Interviewer: The target is Darcynin 1, from Pseudomonadota: MNLMHKFTIFMLLTATPAWLRLSRPERNRIAGETLTGALAGLDVTHQHFDAEAFCGVCSDVAVFETDDLGAYYCVIERLRDTAIFREPYFEVVQIIPAIGDGFRQFEDREAPYAA

The starting nanobody, numbered sequentially along its chain, is: QVQLQESGGGLVQAGGSLRLSCAASERTLSKYGIGWFRQGPGKEREFAAAISWNGGSTYYADSVKGRFTISRDNDKNTVYLQMNSLKPDDTAVYYCAASKILSKFLSPSEKAYDYWGQGTQVTVSS

The two are predicted to dock like this:
């Protein structure tokens, strides 16, 4: 059996003044259309978290989840050419890739070989 | 890849209520934002309601706001659409759909939804 790792990629973002000048309906439309296009046909999910009230480092956190980093790469390439990054509406502060429960997954794989 | 199946459709008199259910294969529904769309006779398919993966956010079309309630029970791998105060104009095939956009920015556009059920008919008689 080929066990695949599930990657969670945290992208810390700062909203720009250009984004903040948009109305909330316009923000929702642009982000929804952009994400729809970027994720199309790729096995990558997206979540968004508001961080501005809690964090001096970033205003927003985008979280991508996938078992295929190549698909994640394609999502990012598509996003680079959108208004989100071209205007820009957001700037990337940091990208943190991680594996959820990685040690537990490692232990599960090791169990057949433990003696 | 998720397979979706709607249930709970049927015939109901105006003013009545009906609850639709959407279930997913292999307990995968919690991995998606879920939307309900409907297509009435001779009309284009339109957005009705959506719910984030954890149920924290809900979204409604103006035409159903206050009458329909979307909810989810991830332990039962099911999303519900409670439809109250039904009108003849609510007659449509109702479709459950799943999106890889899990929360904020979950769109009312059909293009944002990657997986679709076969639909269930709701008919509201006057």
């Amino acid at each position: 059996m080929n066990l695949m790792h599930k990657f969670t990629i945290f992208m810390l973002l700062t909203a720009t003044p250009a984004w903040l000048r948009l109305s909330r309906p316009e923000r929702n439309r642009i982000a929804g259309e952009t994400l729809t296009g970027a994720l199309a046909g790729l096995d990558v999910t997206h979540q968004h978290f508001d961080a501005e009230a809690f964090c001096g480092v970033c205003s927003d956190v985008a979280v991508f989840e996938t078992d295929d980093l190549g698909a994640y790469y394609c999502v990012i390439e598509r996003l680079r050419d959108t208004a989100i990054f071209r205007e820009p509406y957001f700037e990337v502060v940091q990208i943190i890739p991680a594996i959820g429960d990685g040690f537990r997954q490692f232990e599960d794989r090791e169990a057949p070989y433990a003696a | 890849q998720v397979q979706l199946q709607e249930s709970g459709g049927g015939l109901v008199q105006a003013g009545g209520s009906l609850r639709l259910s959407c279930a997913a294969s292999e307990r995968t529904l919690s991995k998606y934002g879920i939307g309900w769309f409907r297509q009435g006779p001779g009309k284009e398919r339109e957005f009705a309601a959506a719910i984030s993966w954890n149920g924290g956010s809900t979204y409604y079309a103006d035409s159903v706001k206050g009458r329909f309630t979307i909810s989810r029970d991830n332990d039962k791998n099911t999303v519900y659409l409670q439809m109250n105060s039904l009108k003849p104009d609510d007659t449509a095939v109702y479709y459950c759909a799943a999106s890889k956009i899990l929360s904020k920015f979950l769109s009312p556009s059909e293009k944002a939804y990657d997986y679709w059920g076969q639909g269930t008919q709701v008919t509201v008689s006057s």

Designer: Every structure and effect here comes from comparing computed models, and none is measured.

Interviewer: Does S103N, in the binder's CDR3, make it a better binder?

Designer: Yes, it is predicted to. Serine hydrogen-bonds to the backbone of target H48, on a strand. Asparagine keeps that bond and also reaches target Q47, which gains a hydrogen bond from binder W53. The slightly longer polar side chain seems to suit this spot. This candidate becomes the working design.

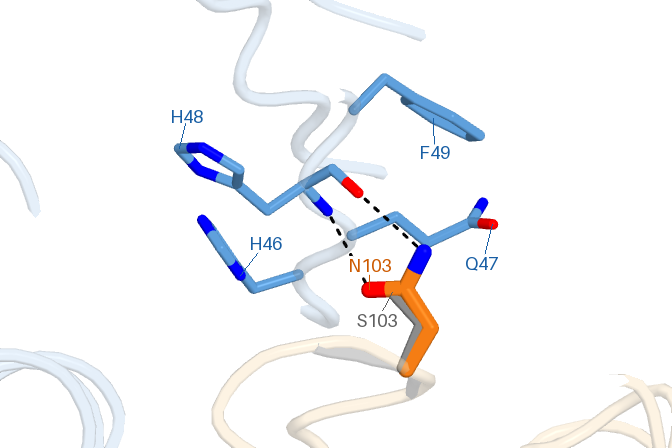
S103N beside target H46, Q47, H48 and F49, with the old side chain gray, the new one orange and the target blue. Throughout, dashed lines are the polar contacts of just the one model drawn; a bond that most other predictions lack is treated as absent in the text.

Interviewer: What does N103R+F105Y do to complex formation?

Designer: It is predicted to be strongly disfavoured. The model cannot place this candidate reliably, so its contacts are unknown. Binder F105 normally sits among target N28, A31, L35 and H48, where a helix meets the strand. An added hydroxyl might fit poorly there, or arginine might be too long for 103, but the pair cannot tell us which.

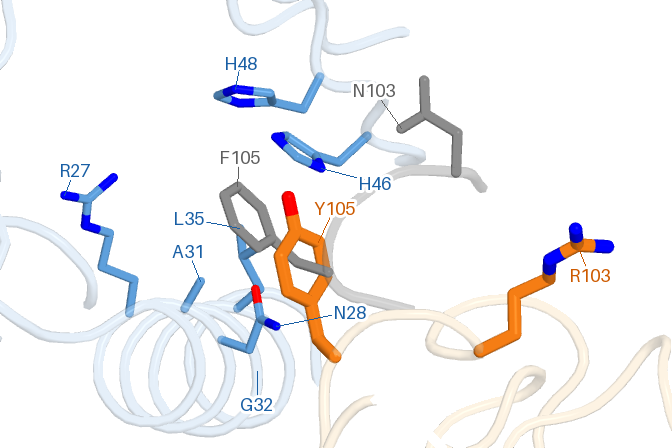
N103R+F105Y with target R27, N28, A31, G32, L35, H46 and H48.

Interviewer: Does the K111F variant bind more tightly than the working design?

Designer: No, about as tightly, by prediction. Lysine at this CDR3 position only grazes target T36, and so does phenylalanine, which probably leaves the ring little to bury itself against. K111 stays.

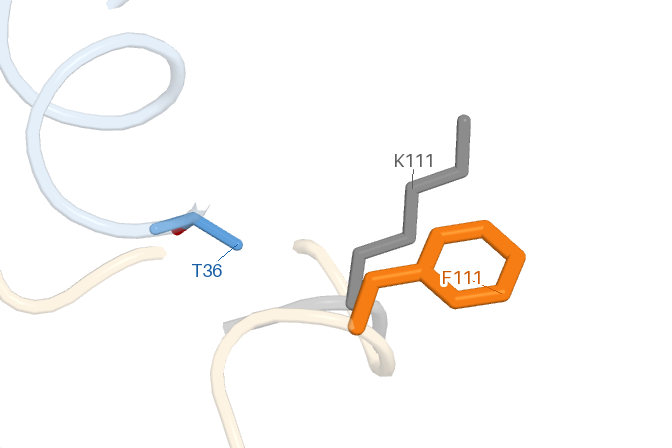
K111F near target T36.

Interviewer: If K100D were the only difference, would binding remain the same?

Designer: No, predicted binding falls sharply. Binder K100 hydrogen-bonds to the backbone of target L39 and L42, lies along L39, V44 and T45, and pairs its own backbone with H46. With aspartate, no dependable complex emerges. A short, negative side chain presumably cannot replace a long one whose amine donates bonds to backbone carbonyls.

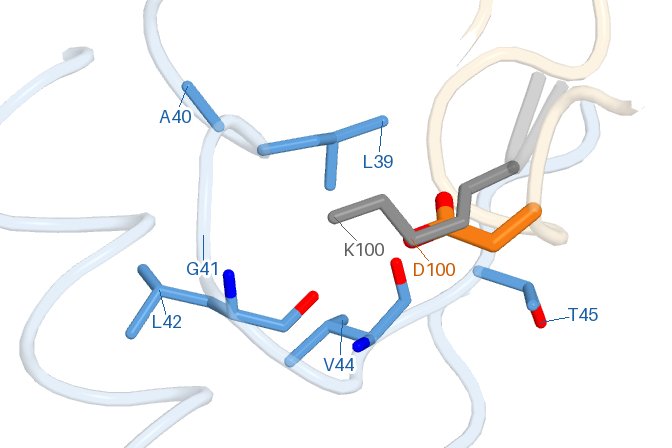
K100D laid onto the earlier design's pose, with target L39, A40, G41, L42, V44 and T45.

Interviewer: Does L102E+F105N improve the binder?

Designer: No, it is predicted to be far worse, with no trustworthy placement. Binder L102 rests against target T45, H46 and Q47, while F105 covers the patch around L35. Making both polar probably sacrifices hydrophobic burial, though their separate effects are unknown.

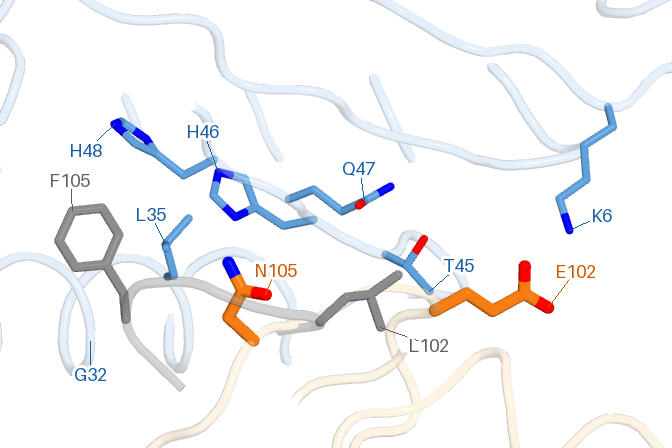
L102E+F105N laid onto the earlier design's pose, with target K6, G32, L35, T45, H46, Q47 and H48.

Interviewer: How does N103I affect complex formation?

Designer: The prediction strongly disfavours it, and the binder's position becomes uncertain. Isoleucine's side chain cannot hydrogen-bond to the backbone of target H48, and its branching may crowd the strand. Serine and asparagine both make that bond, which suggests 103 needs a compact polar residue.

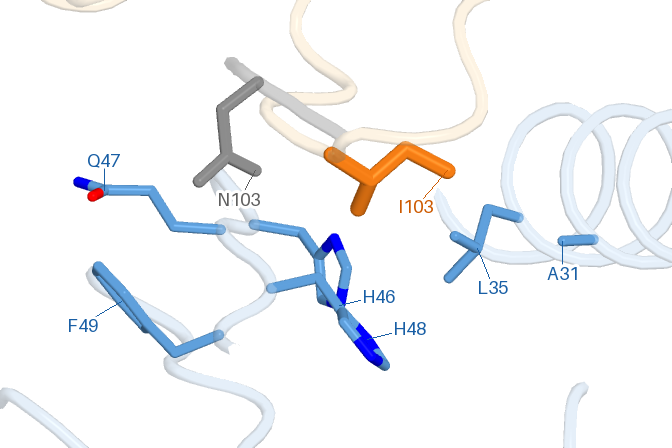
N103I with target A31, L35, H46, Q47, H48 and F49.

Interviewer: Does the L102I variant bind more tightly than the working design?

Designer: No, less tightly in the model. Isoleucine keeps the backbone hydrogen bond with target H46 and still touches T45 and Q47, but no longer nestles against H46. That small difference may not explain the whole loss. The two residues are equal in size and similarly hydrophobic, so shape probably matters. L102 stays.

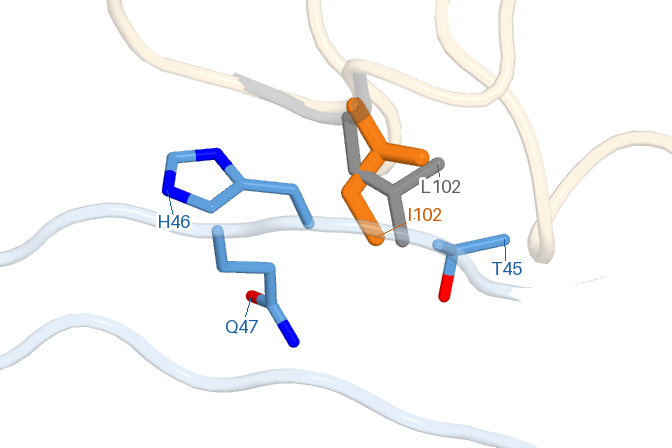
L102I against target T45, H46 and Q47.

Interviewer: With K100N+L102Y as the only difference, would binding hold steady?

Designer: No, it is expected to drop steeply, and the model finds no convincing arrangement. Asparagine probably lacks lysine's reach to the target's L39 and L42 backbone, and tyrosine may be too bulky beside T45 and Q47. Either could be responsible.

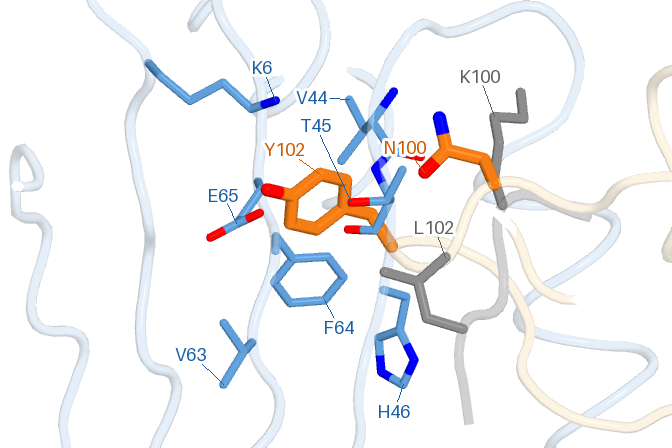
K100N+L102Y laid onto the earlier design's pose, with target K6, V44, T45, H46, V63, F64 and E65.

Interviewer: Does F105L make a better binder?

Designer: No, a much worse one by prediction, with no reliable fit. Leucine is still hydrophobic, so greasiness alone seems insufficient. Phenylalanine's broad, flat ring probably spans the space between target A31, L35 and H48 in a way leucine cannot.

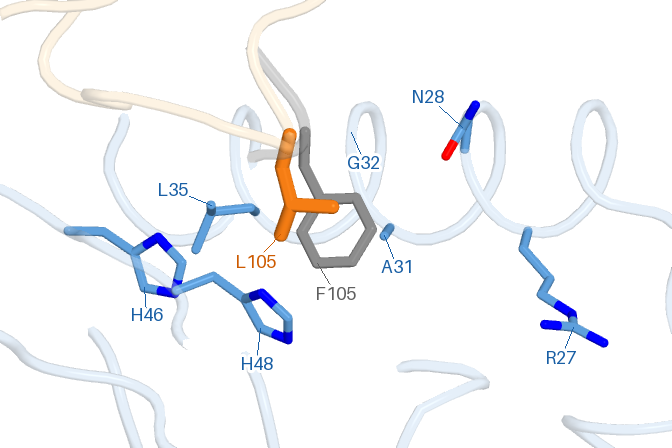
F105L with target R27, N28, A31, G32, L35, H46 and H48.

Interviewer: What is the outcome of W53Y+S107L for complex formation?

Designer: It is predicted to be favoured. In CDR2, tyrosine keeps tryptophan's hydrogen bond to target Q47 and also lies against that residue. In CDR3, serine had no consistent contact, whereas leucine settles on the target helix at G32 and E33, where glycine's lack of a side chain plausibly leaves room.

Elsewhere, binder I101 gains contact with target L39, binder A112 leaves target T36, and binder F105 trades target N28 for W19. Neither mutation can be credited alone, and both join S103N in the working design.

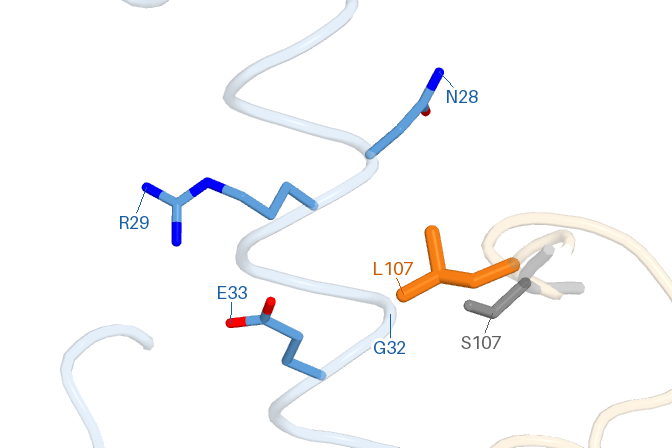
S107L with target N28, R29, G32 and E33.

Interviewer: Does the K100F variant bind more tightly than this working design?

Designer: No, far less tightly in the prediction, and its placement is unresolved. Phenylalanine offers hydrophobic surface but has no side-chain donor for the backbone of target L39 and L42. Together with the aspartate result, that suggests lysine's reach and amine both matter.

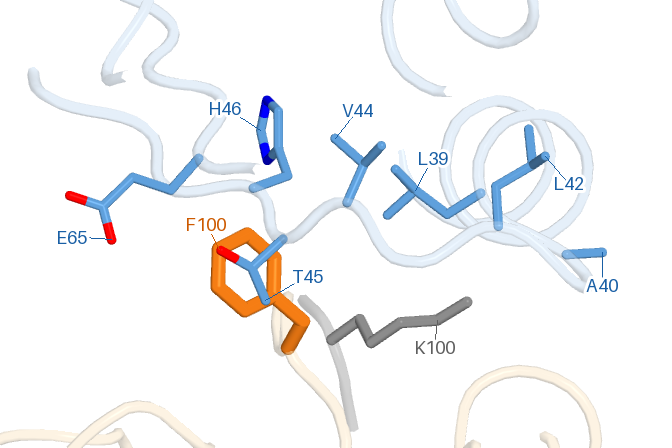
K100F laid onto the earlier design's pose, with target L39, A40, L42, V44, T45, H46 and E65.

Interviewer: If only F105N+L107W differed, would binding stay the same?

Designer: No, computed binding decreases greatly, leaving no credible complex. Asparagine removes the ring that contacts target W19, A31, L35 and H48, and tryptophan may crowd G32 and E33. Losing the ring could be enough, as F105L suggests, so we learn little about tryptophan at 107.

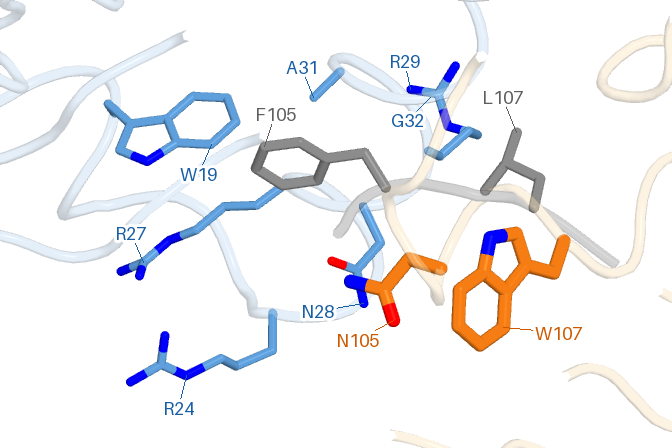
F105N+L107W laid onto the earlier design's pose, with target W19, R24, R27, N28, R29, A31 and G32.

Interviewer: Does Y53R+N103Y give a better binder?

Designer: No, it is predicted to be far worse, and the model cannot settle on a binding position. Both original residues touch target Q47, and N103 also bonds to the H48 backbone. A large ring at 103 may not fit where serine and asparagine do, but arginine at 53 could contribute too.

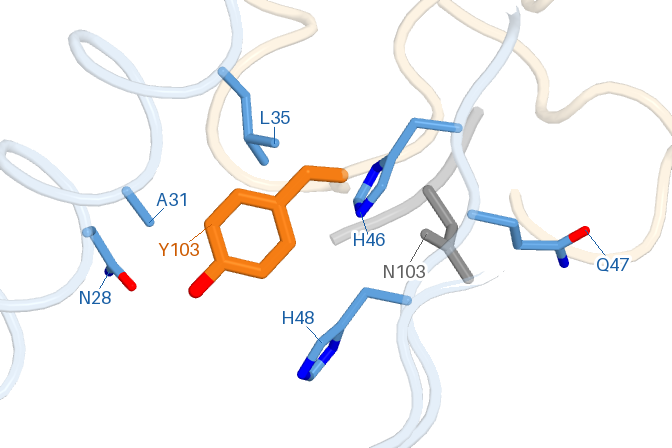
N103Y with target N28, A31, L35, H46, Q47 and H48.

Interviewer: What happens to complex formation with L102G+F105L?

Designer: It is strongly disfavoured in the prediction. Glycine keeps the backbone bond to target H46 but loses contact with T45 and Q47, and L105 merely brushes target N28 and A31. Binder Y53 loses its bond to Q47, and I101 leaves L39.

Salt bridges appear from binder R27 to target D43 and from binder K31 to target E65, and K31 is no longer near the like charge of target K6. Those gains apparently cannot repay the lost packing in CDR3.

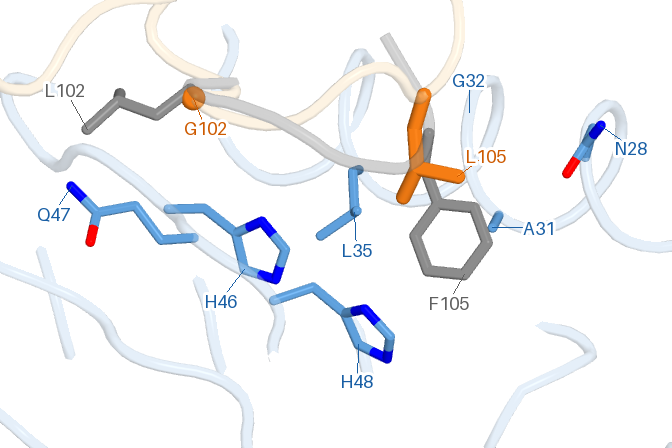
L102G+F105L with target N28, A31, G32, L35, H46, Q47 and H48.

Interviewer: Does the L102F variant bind more tightly than the working design?

Designer: No, it is predicted to bind much less tightly, with no dependable placement. Leucine lies against target T45 and Q47 while its backbone bonds to H46, and a rigid ring may disturb that close approach. Since isoleucine also loses ground, the site seems to select for leucine's shape.

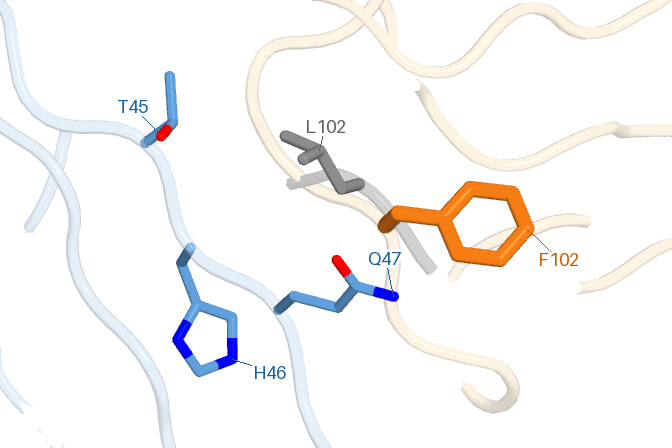
L102F beside target T45, H46 and Q47.

Interviewer: Which design is best overall?

Designer: The one carrying W53Y+S103N+S107L. It is predicted to bind far better than the start, with a confidently modelled interface. Its sequence is: QVQLQESGGGLVQAGGSLRLSCAASERTLSKYGIGWFRQGPGKEREFAAAISYNGGSTYYADSVKGRFTISRDNDKNTVYLQMNSLKPDDTAVYYCAASKILNKFLLPSEKAYDYWGQGTQVTVSS

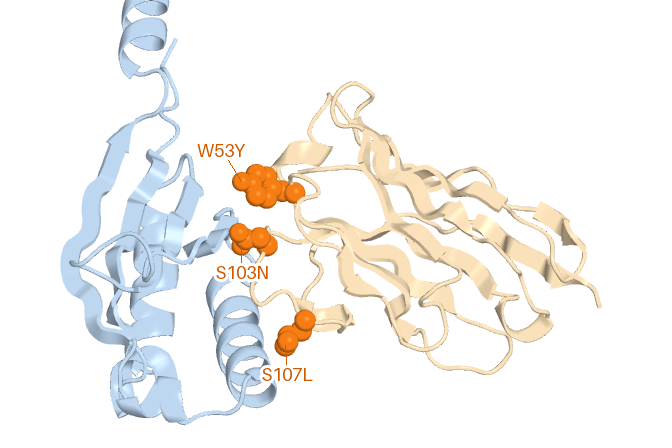
The whole final complex, with the target pale blue, the binder pale orange and the side chains that differ from the start as orange spheres.

Interviewer: What does this target want from a binder?

Designer: The predictions favour a CDR3 that runs along the target's T45–H48 strand and covers the neighbouring helix. That means lysine at binder 100 to reach the L39 and L42 backbone, leucine at 102 against T45 and Q47, and a small polar residue at 103, preferably asparagine, to bond to the H48 backbone. Phenylalanine at 105 fills the patch formed by W19, A31, L35 and H48.

Around these, binder I101 covers target L35 and L39, and K104 forms a salt bridge with target D50, though neither is varied here. Tyrosine at 53 against target Q47 and leucine at 107 over G32 and E33 are favoured as a pair.

The predictions argue against replacing K100, making 103 hydrophobic, or assuming that one hydrophobic residue can stand in for another at 102 or 105. Adding a ring at the peripheral position 111 brings no predicted gain.